# Reshaping a nanobody against an archaeal UPF0179 protein

The target is DRN89_00065, an archaeal protein of the UPF0179 family. Its site spans strands, loops and a short helical stretch, mixing charged and nonpolar side chains.

Target sequence: MSEKKITTFVGEAQAIEGLTFVFVGKTTECDECKLKPVCIDNLEKGRVYRVVSVKDKVHSCPIHKDHVRLVEVEIAPIDVLIDPNLAYEGAIITFTPLLCHEERCKYYRYCHPPGLNPGEKCRIIKVKKKVQCPIDGVLMKATVIPQL

Starting nanobody: QVQLQESGGGLVQAGGSLRLSCAASGSIYNINAMGWYRQAPGKEREFVAGITNIGSTKYADSVKGRFTISRDNAKNTVYLQMNSLKPEDTAVYYCAVSDGYPGDDYDFDLDAMDYWGQGTQVTVSS

The two are predicted to dock like this:
């Protein structure tokens, strides 16, 4: 099922179909920019977006060296580790990862993913594979989309 | 559900060039990384070259300066331009992709790739 498309501007280096990015918010220069409603206000800080189309329209920007380019984005799917008993494609679950502090774990980013906070709902779009967590036992790697 | 189709392999003389292509299709949500791996007879599969969705590239030391990876995100296609080919480059070359977003810091470990192609033979004669 397709996600809602959002029109926004990104730097030319990010204007690539399929590219994903974390929206980190605005700078003070953006507060007075005429593009703010389309560039900043339409995105949620901390979410991961994926460029789904690149448009011809450009505009100058004090933040980007050259200019910004009009694109369409969607909230990007992200990989996470979840309870295997909840891992059904199409299911909506609450993301409840183990709060582990081992940053050198090769699975750390799947328990602390960008773009999804513990307690948020997400829809499972793909179930991938089981992994062994030395602390939490068998977990399931899955691709999810945050449900806002 | 995800299918990868490699093409461009074949027989070439040492010093020659080949260009491999790999097109990804099916239920692909977010191609984060695409890579090429190879396996010679009697050897383990090894990393050759990889490219992320933002265009960052990584190469095995044995191919640096001779091979160039590129991608066309609109077509979900990755290419490997192989120049100055050597007999030791003879192998089956496999395309692999990862979907989902773990971030930009990608090491191209074999375990990180979600989908694999069937392989295309490259043979470099002396």

Every verdict on binding here comes from assessing the interface in a predicted structure, so neither structures nor outcomes are measured. Each round changes the incumbent, the best design so far. Numbering runs sequentially along each chain, without an antibody scheme.

## Round 1: Positions 27, 101 and 111

With isoleucine in place of Ser27, aspartate in place of Tyr101 and asparagine in place of Asp111, predicted affinity falls. No reliable pose emerges. Losing Tyr101's packing against target Thr20, Val48 and Pro114 may matter, but the changes cannot be separated.

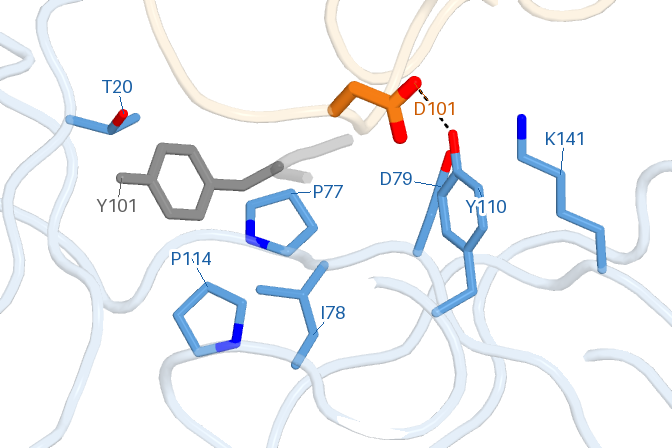
Aspartate in place of Tyr101 near target Thr20 and Pro114, with the old side chain gray, the new orange and target residues blue. Dashes in these pictures mark polar contacts in a single prediction; a bond that most other predictions lack is treated as absent in the text.

## Round 2: Position 100

Asparagine in place of Gly100, in CDR3, is computed to be favorable. Glycine only grazes the target, whereas asparagine rests against its Pro77, Ile78, Asp79 and Thr143, with a backbone-to-backbone hydrogen bond to Asp79. Binder Asp105 also gains a salt bridge to target Arg109, suggesting a better-seated loop. This becomes the incumbent.

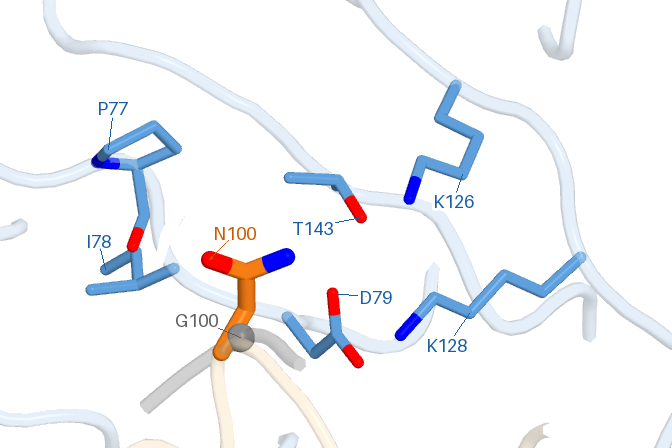
Asparagine in place of Gly100, beside target Pro77, Ile78, Asp79 and Thr143.

## Round 3: Position 100

Predicted affinity falls with aspartate in place of Asn100. The acid forms salt bridges with target Arg109 and Lys141 but sits near the target's negative Asp79, and the pose shifts. Repulsion may outweigh the new pairings.

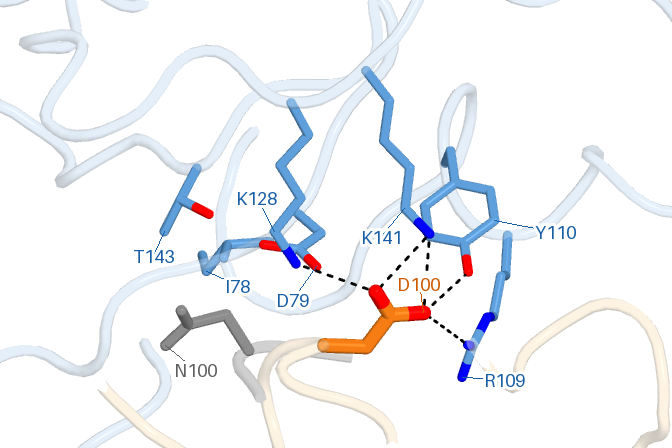
Aspartate in place of Asn100, near target Asp79, Arg109 and Lys141.

## Round 4: Position 100

Methionine in place of Asn100 is computed to be unfavorable. The nanobody has no dependable placement, perhaps because a long nonpolar chain fits poorly where asparagine meets target Asp79 and Thr143.

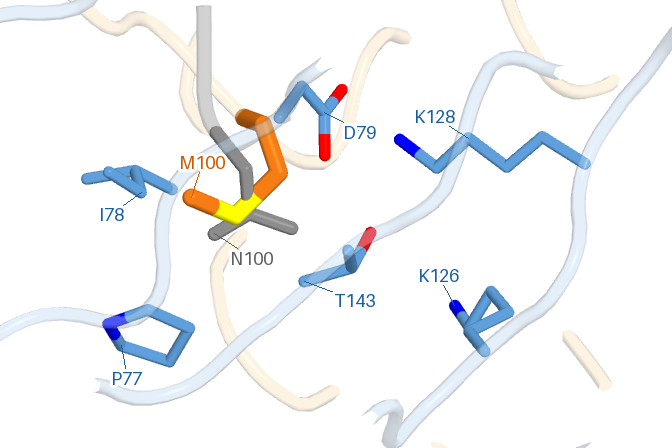
Methionine in place of Asn100, with target Asp79 and Thr143.

## Round 5: Positions 53, 100 and 115

This round puts histidine in place of Asn53, serine in place of Asn100 and glutamate in place of Tyr115, and predicted affinity falls. In a shifted pose, histidine hydrogen-bonds to target Gly18 and serine to target Asp79. However, Asn100's packing disappears, as does Tyr115's hydrogen bond to target Lys126.

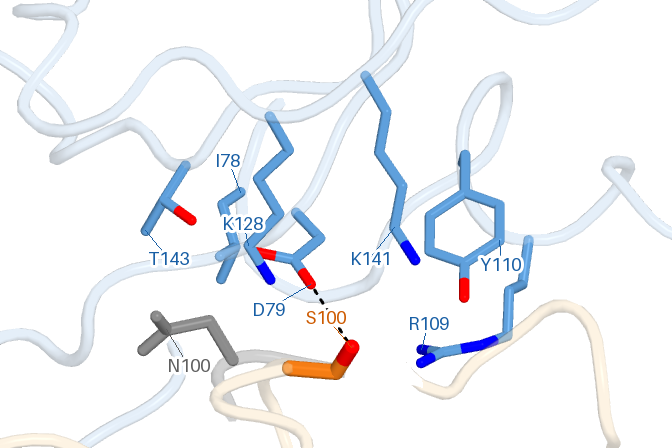
Serine in place of Asn100, near target Ile78 and Asp79.

## Round 6: Positions 29, 54 and 102

Phenylalanine in place of both Tyr29 and Ile54, with methionine in place of Pro102, is computed to be unfavorable. All three original residues lie against the target, the proline against its Arg109, Tyr110, Pro113 and Pro114. The variant's pose is too uncertain to single out a cause.

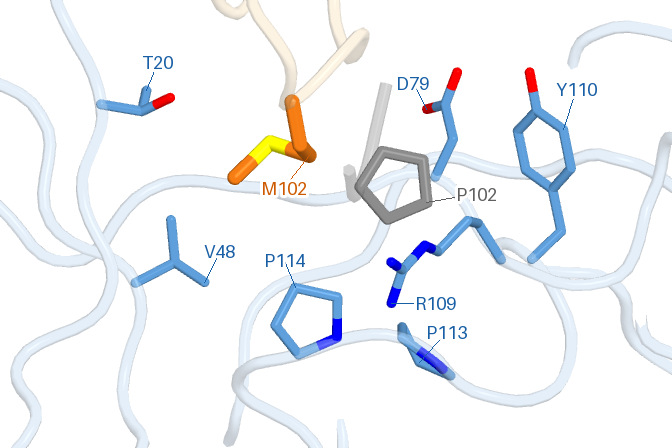
Methionine in place of Pro102, overlaid on the earlier pose near target Arg109, Tyr110 and Pro113.

## Round 7: Positions 27 and 103

With tyrosine in place of Ser27 and aspartate in place of Gly103, predicted affinity falls sharply. In the incumbent, Ser27's backbone bonds to target Lys126 and Gly103 skims target Arg109. Larger residues might disturb either loop, but no trustworthy pose shows how.

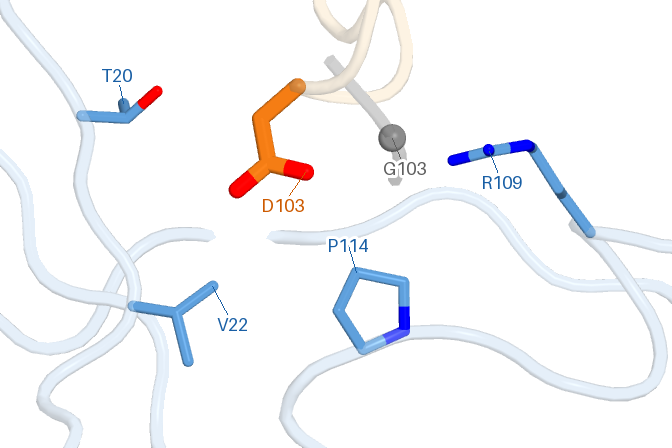
Aspartate in place of Gly103, with target Arg109 and Pro114.

## Round 8: Positions 30 and 112

With glutamate in place of Asn30 and leucine in place of Ala112, predicted affinity rises. Position 30 trades target Thr20 and Arg50 for Gly18. Where alanine hardly reaches the target, leucine nestles against its Tyr107 and Tyr110 and makes a backbone hydrogen bond to its Lys141. Covering aromatic rings plausibly helps, though neither change is tested alone. Both carry forward.

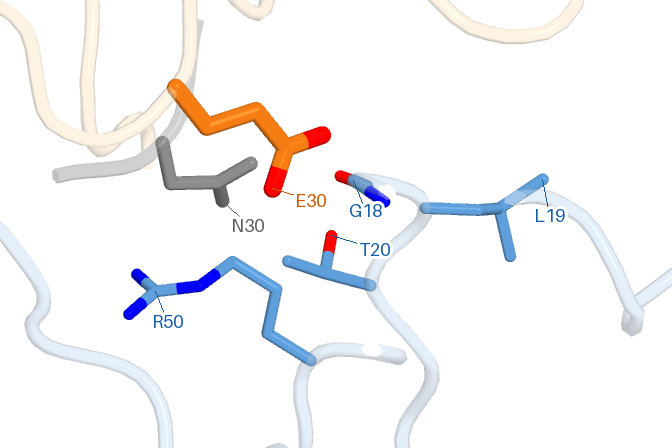
Glutamate in place of Asn30, near target Gly18, Thr20 and Arg50.

## Round 9: Position 101

Asparagine in place of Tyr101 is computed to be unfavorable. It leaves target Arg109 and Tyr110 for Ile78, Asp79 and Pro114, while binder Asn100 loses its backbone bond to Asp79. The neighboring asparagines may be competing for one spot.

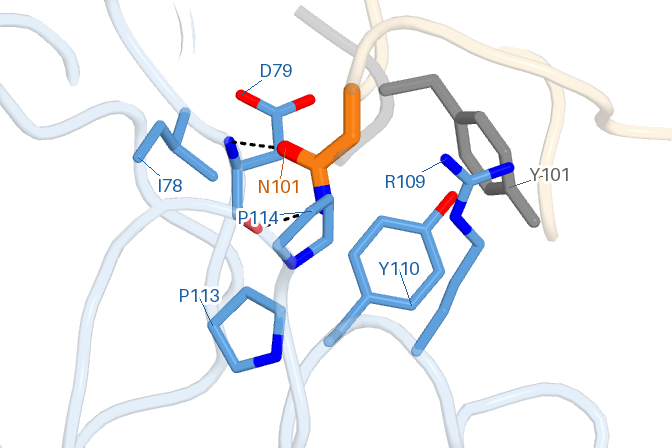
Asparagine in place of Tyr101, among target Asp79, Arg109 and Tyr110.

## Round 10: Position 100

Glutamine in place of Asn100 makes predicted affinity fall. A hydrogen bond to target Tyr110 replaces asparagine's packing and backbone pairing. The amide is the same, so the extra carbon seems to overshoot the niche.

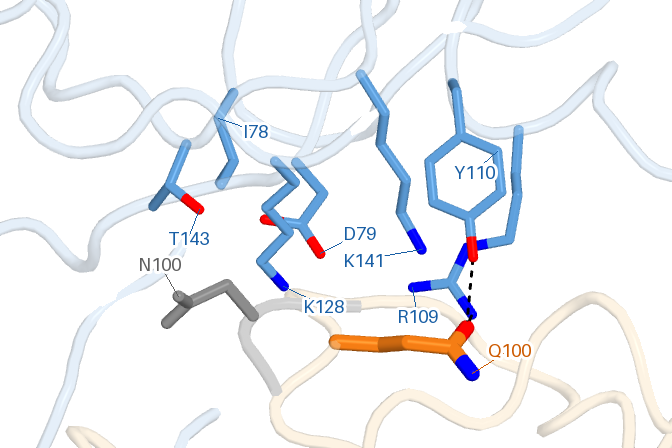
Glutamine in place of Asn100, near target Asp79 and Tyr110.

## Round 11: Positions 99, 100 and 113

Valine in place of Asp99, glutamate in place of Asn100 and tyrosine in place of Met113 are together computed to be strongly unfavorable. No convincing pose remains. Valine cannot keep Asp99's salt bridge to target Lys128, and glutamate could repel target Asp79, though the blame cannot be divided.

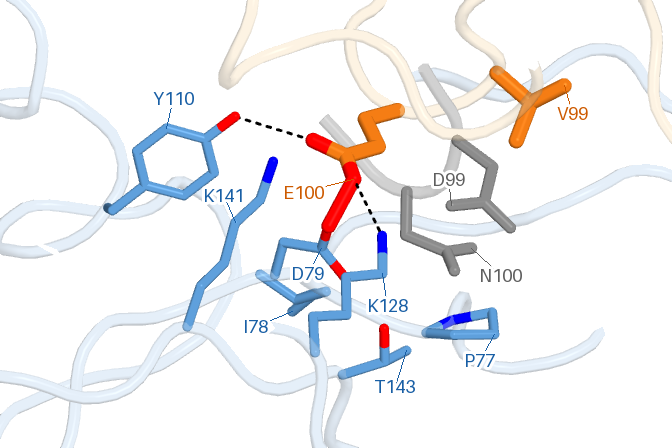
Glutamate in place of Asn100 and valine in place of Asp99, with target Asp79 and Lys128.

## Round 12: Position 112

With valine in place of Leu112, predicted affinity falls. Valine only brushes target Tyr110, losing leucine's aromatic contacts and backbone bond to target Lys141. Binder Asn100 loses contacts too. Both side chains are nonpolar, so reach probably matters.

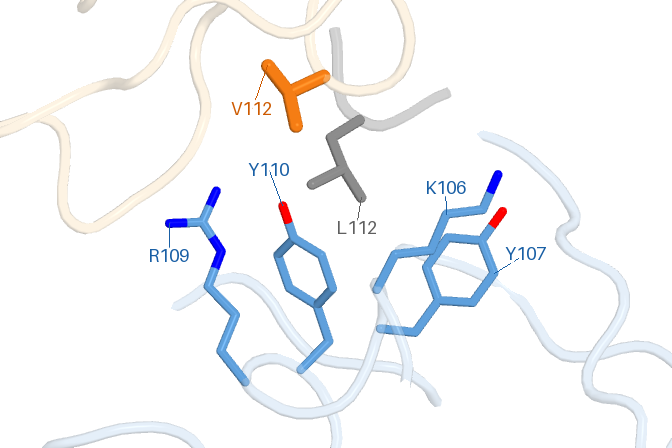
Valine in place of Leu112, beside target Tyr107 and Tyr110.

## Round 13: Position 99

Glutamate in place of Asp99 is computed to be favorable and joins the incumbent. It keeps the salt bridge and backbone bond to target Lys128, adds a bridge to target Lys126, and no longer sits close to target Asp79. The extra length apparently puts the charge in better company.

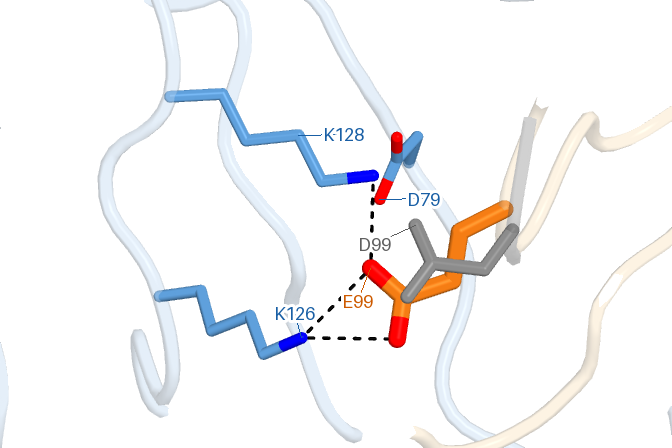
Glutamate in place of Asp99, with target Asp79, Lys126 and Lys128.

## Round 14: Position 114

Glutamate in place of Asp114 is computed to be unfavorable. Either acid bridges target Lys128 and Lys141 near Asp79, so local contacts do not explain the result. Elsewhere, binder Glu30, Asp105 and Leu112 lose contacts.

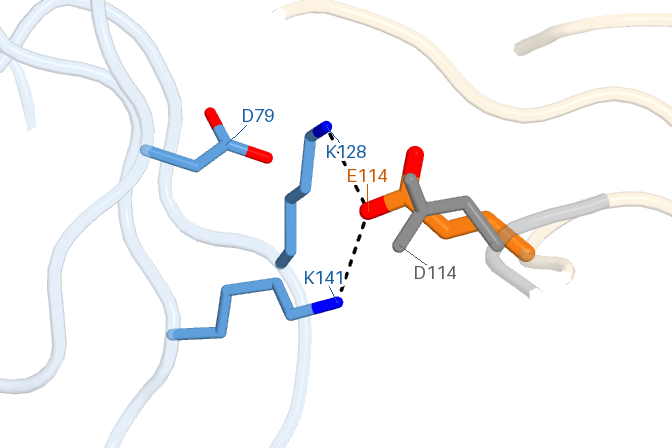
Glutamate in place of Asp114, with target Asp79, Lys128 and Lys141.

## Round 15: Positions 29, 104 and 111

Given asparagine in place of Tyr29, glutamine in place of Asp104 and serine in place of Asp111, predicted affinity falls. Tyr29's packing against target Pro77, Ile125 and Lys126 vanishes, and a hydrogen bond replaces Asp111's salt bridge to target Lys106. Either loss could matter. Position 104 has no lasting contact before or after.

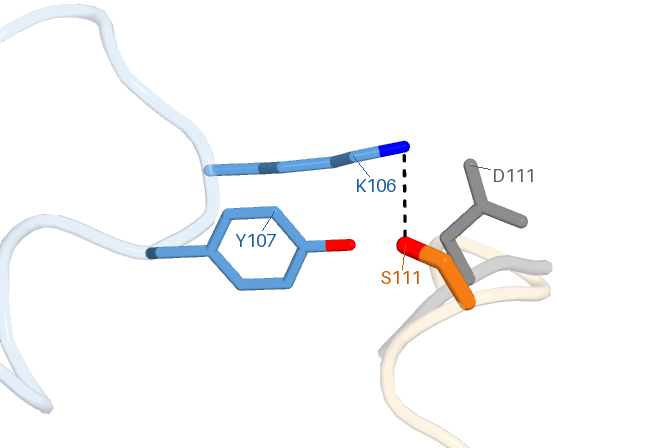
Serine in place of Asp111, near target Lys106 and Tyr107.

## Round 16: Positions 30, 98 and 113

Given serine in place of Glu30 and leucine in place of both Ser98 and Met113, predicted affinity rises, and all three are kept. Their own contacts explain little: serine gives up a hydrogen bond to target Thr20, Leu98 grazes target Tyr110, and position 113 retains its backbone bond to target Lys129. The benefit may be indirect, as binder Ile54 now meets target Leu19 and binder Asn100 hydrogen-bonds to target Thr143.

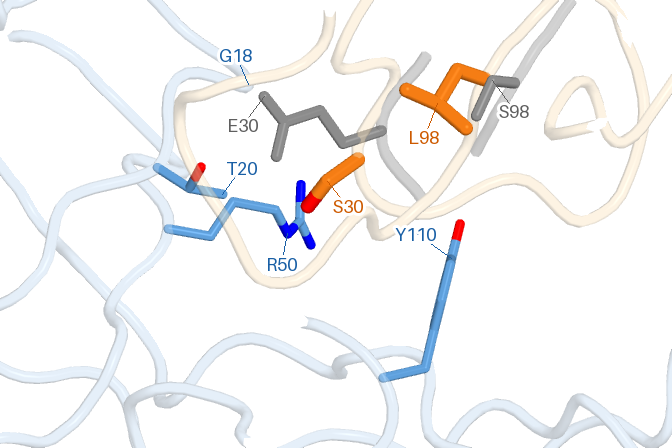
Serine in place of Glu30 and leucine in place of Ser98, with target Thr20 and Tyr110.

## Round 17: Positions 29, 30 and 112

With glutamate in place of Tyr29, glycine in place of Ser30 and methionine in place of Leu112, predicted affinity falls steeply. Methionine lies against target Tyr107, Tyr110, Val131 and Lys141, but Tyr29's packing is gone, and positions 29 and 30 merely skim target Arg50. Binder Ser27 and Glu99 also lose backbone bonds. A loosened CDR1 is one possible cause.

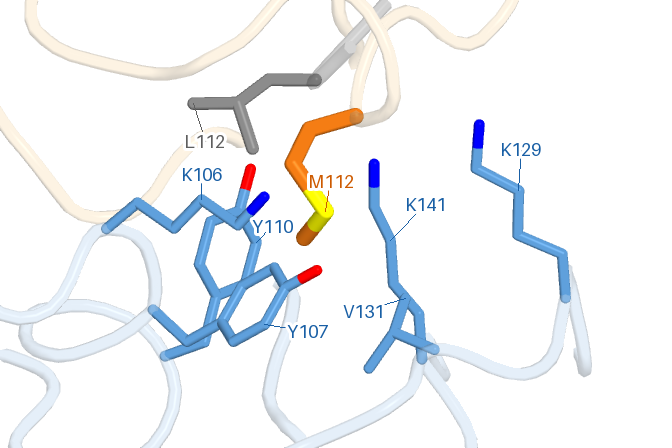
Methionine in place of Leu112, among target Tyr107, Tyr110 and Val131.

## What the target wants

The best design comes from round 16, with predicted affinity far above the start. It carries Ser30, Leu98, Glu99, Asn100, Leu112 and Leu113.

Final nanobody: QVQLQESGGGLVQAGGSLRLSCAASGSIYSINAMGWYRQAPGKEREFVAGITNIGSTKYADSVKGRFTISRDNAKNTVYLQMNSLKPEDTAVYYCAVLENYPGDDYDFDLDLLDYWGQGTQVTVSS

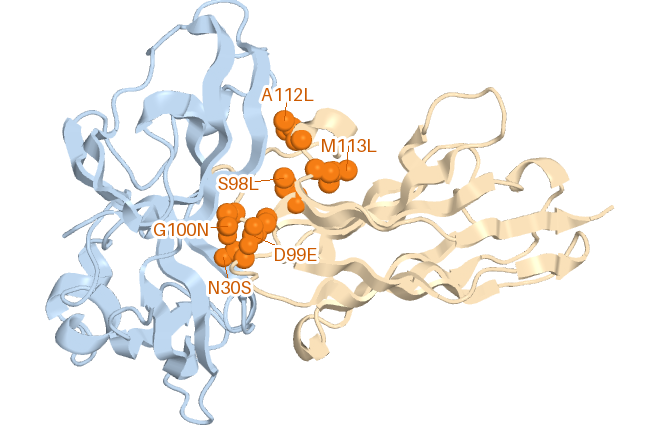
The final complex, with the target pale blue, the binder pale orange and side chains that differ from the start as orange spheres.

The predictions favor an interface carried mainly by CDR3. Asparagine suits position 100 best of the residues tried, pairing backbones with target Asp79. Acids meet the target's positive charges: Glu99 at Lys126 and Lys128, Asp105 at Arg109, Asp111 at Lys106, and Asp114 at Lys128 and Lys141. Their length matters, with glutamate preferred at 99 and aspartate at 114.

For packing, the predictions favor tyrosine at 101 and leucine at 112. The binder's Tyr29 and Pro102 also look worth keeping, though they are only changed in combination. The results argue against acidic or longer side chains at 100, and against shrinking 101 or 112.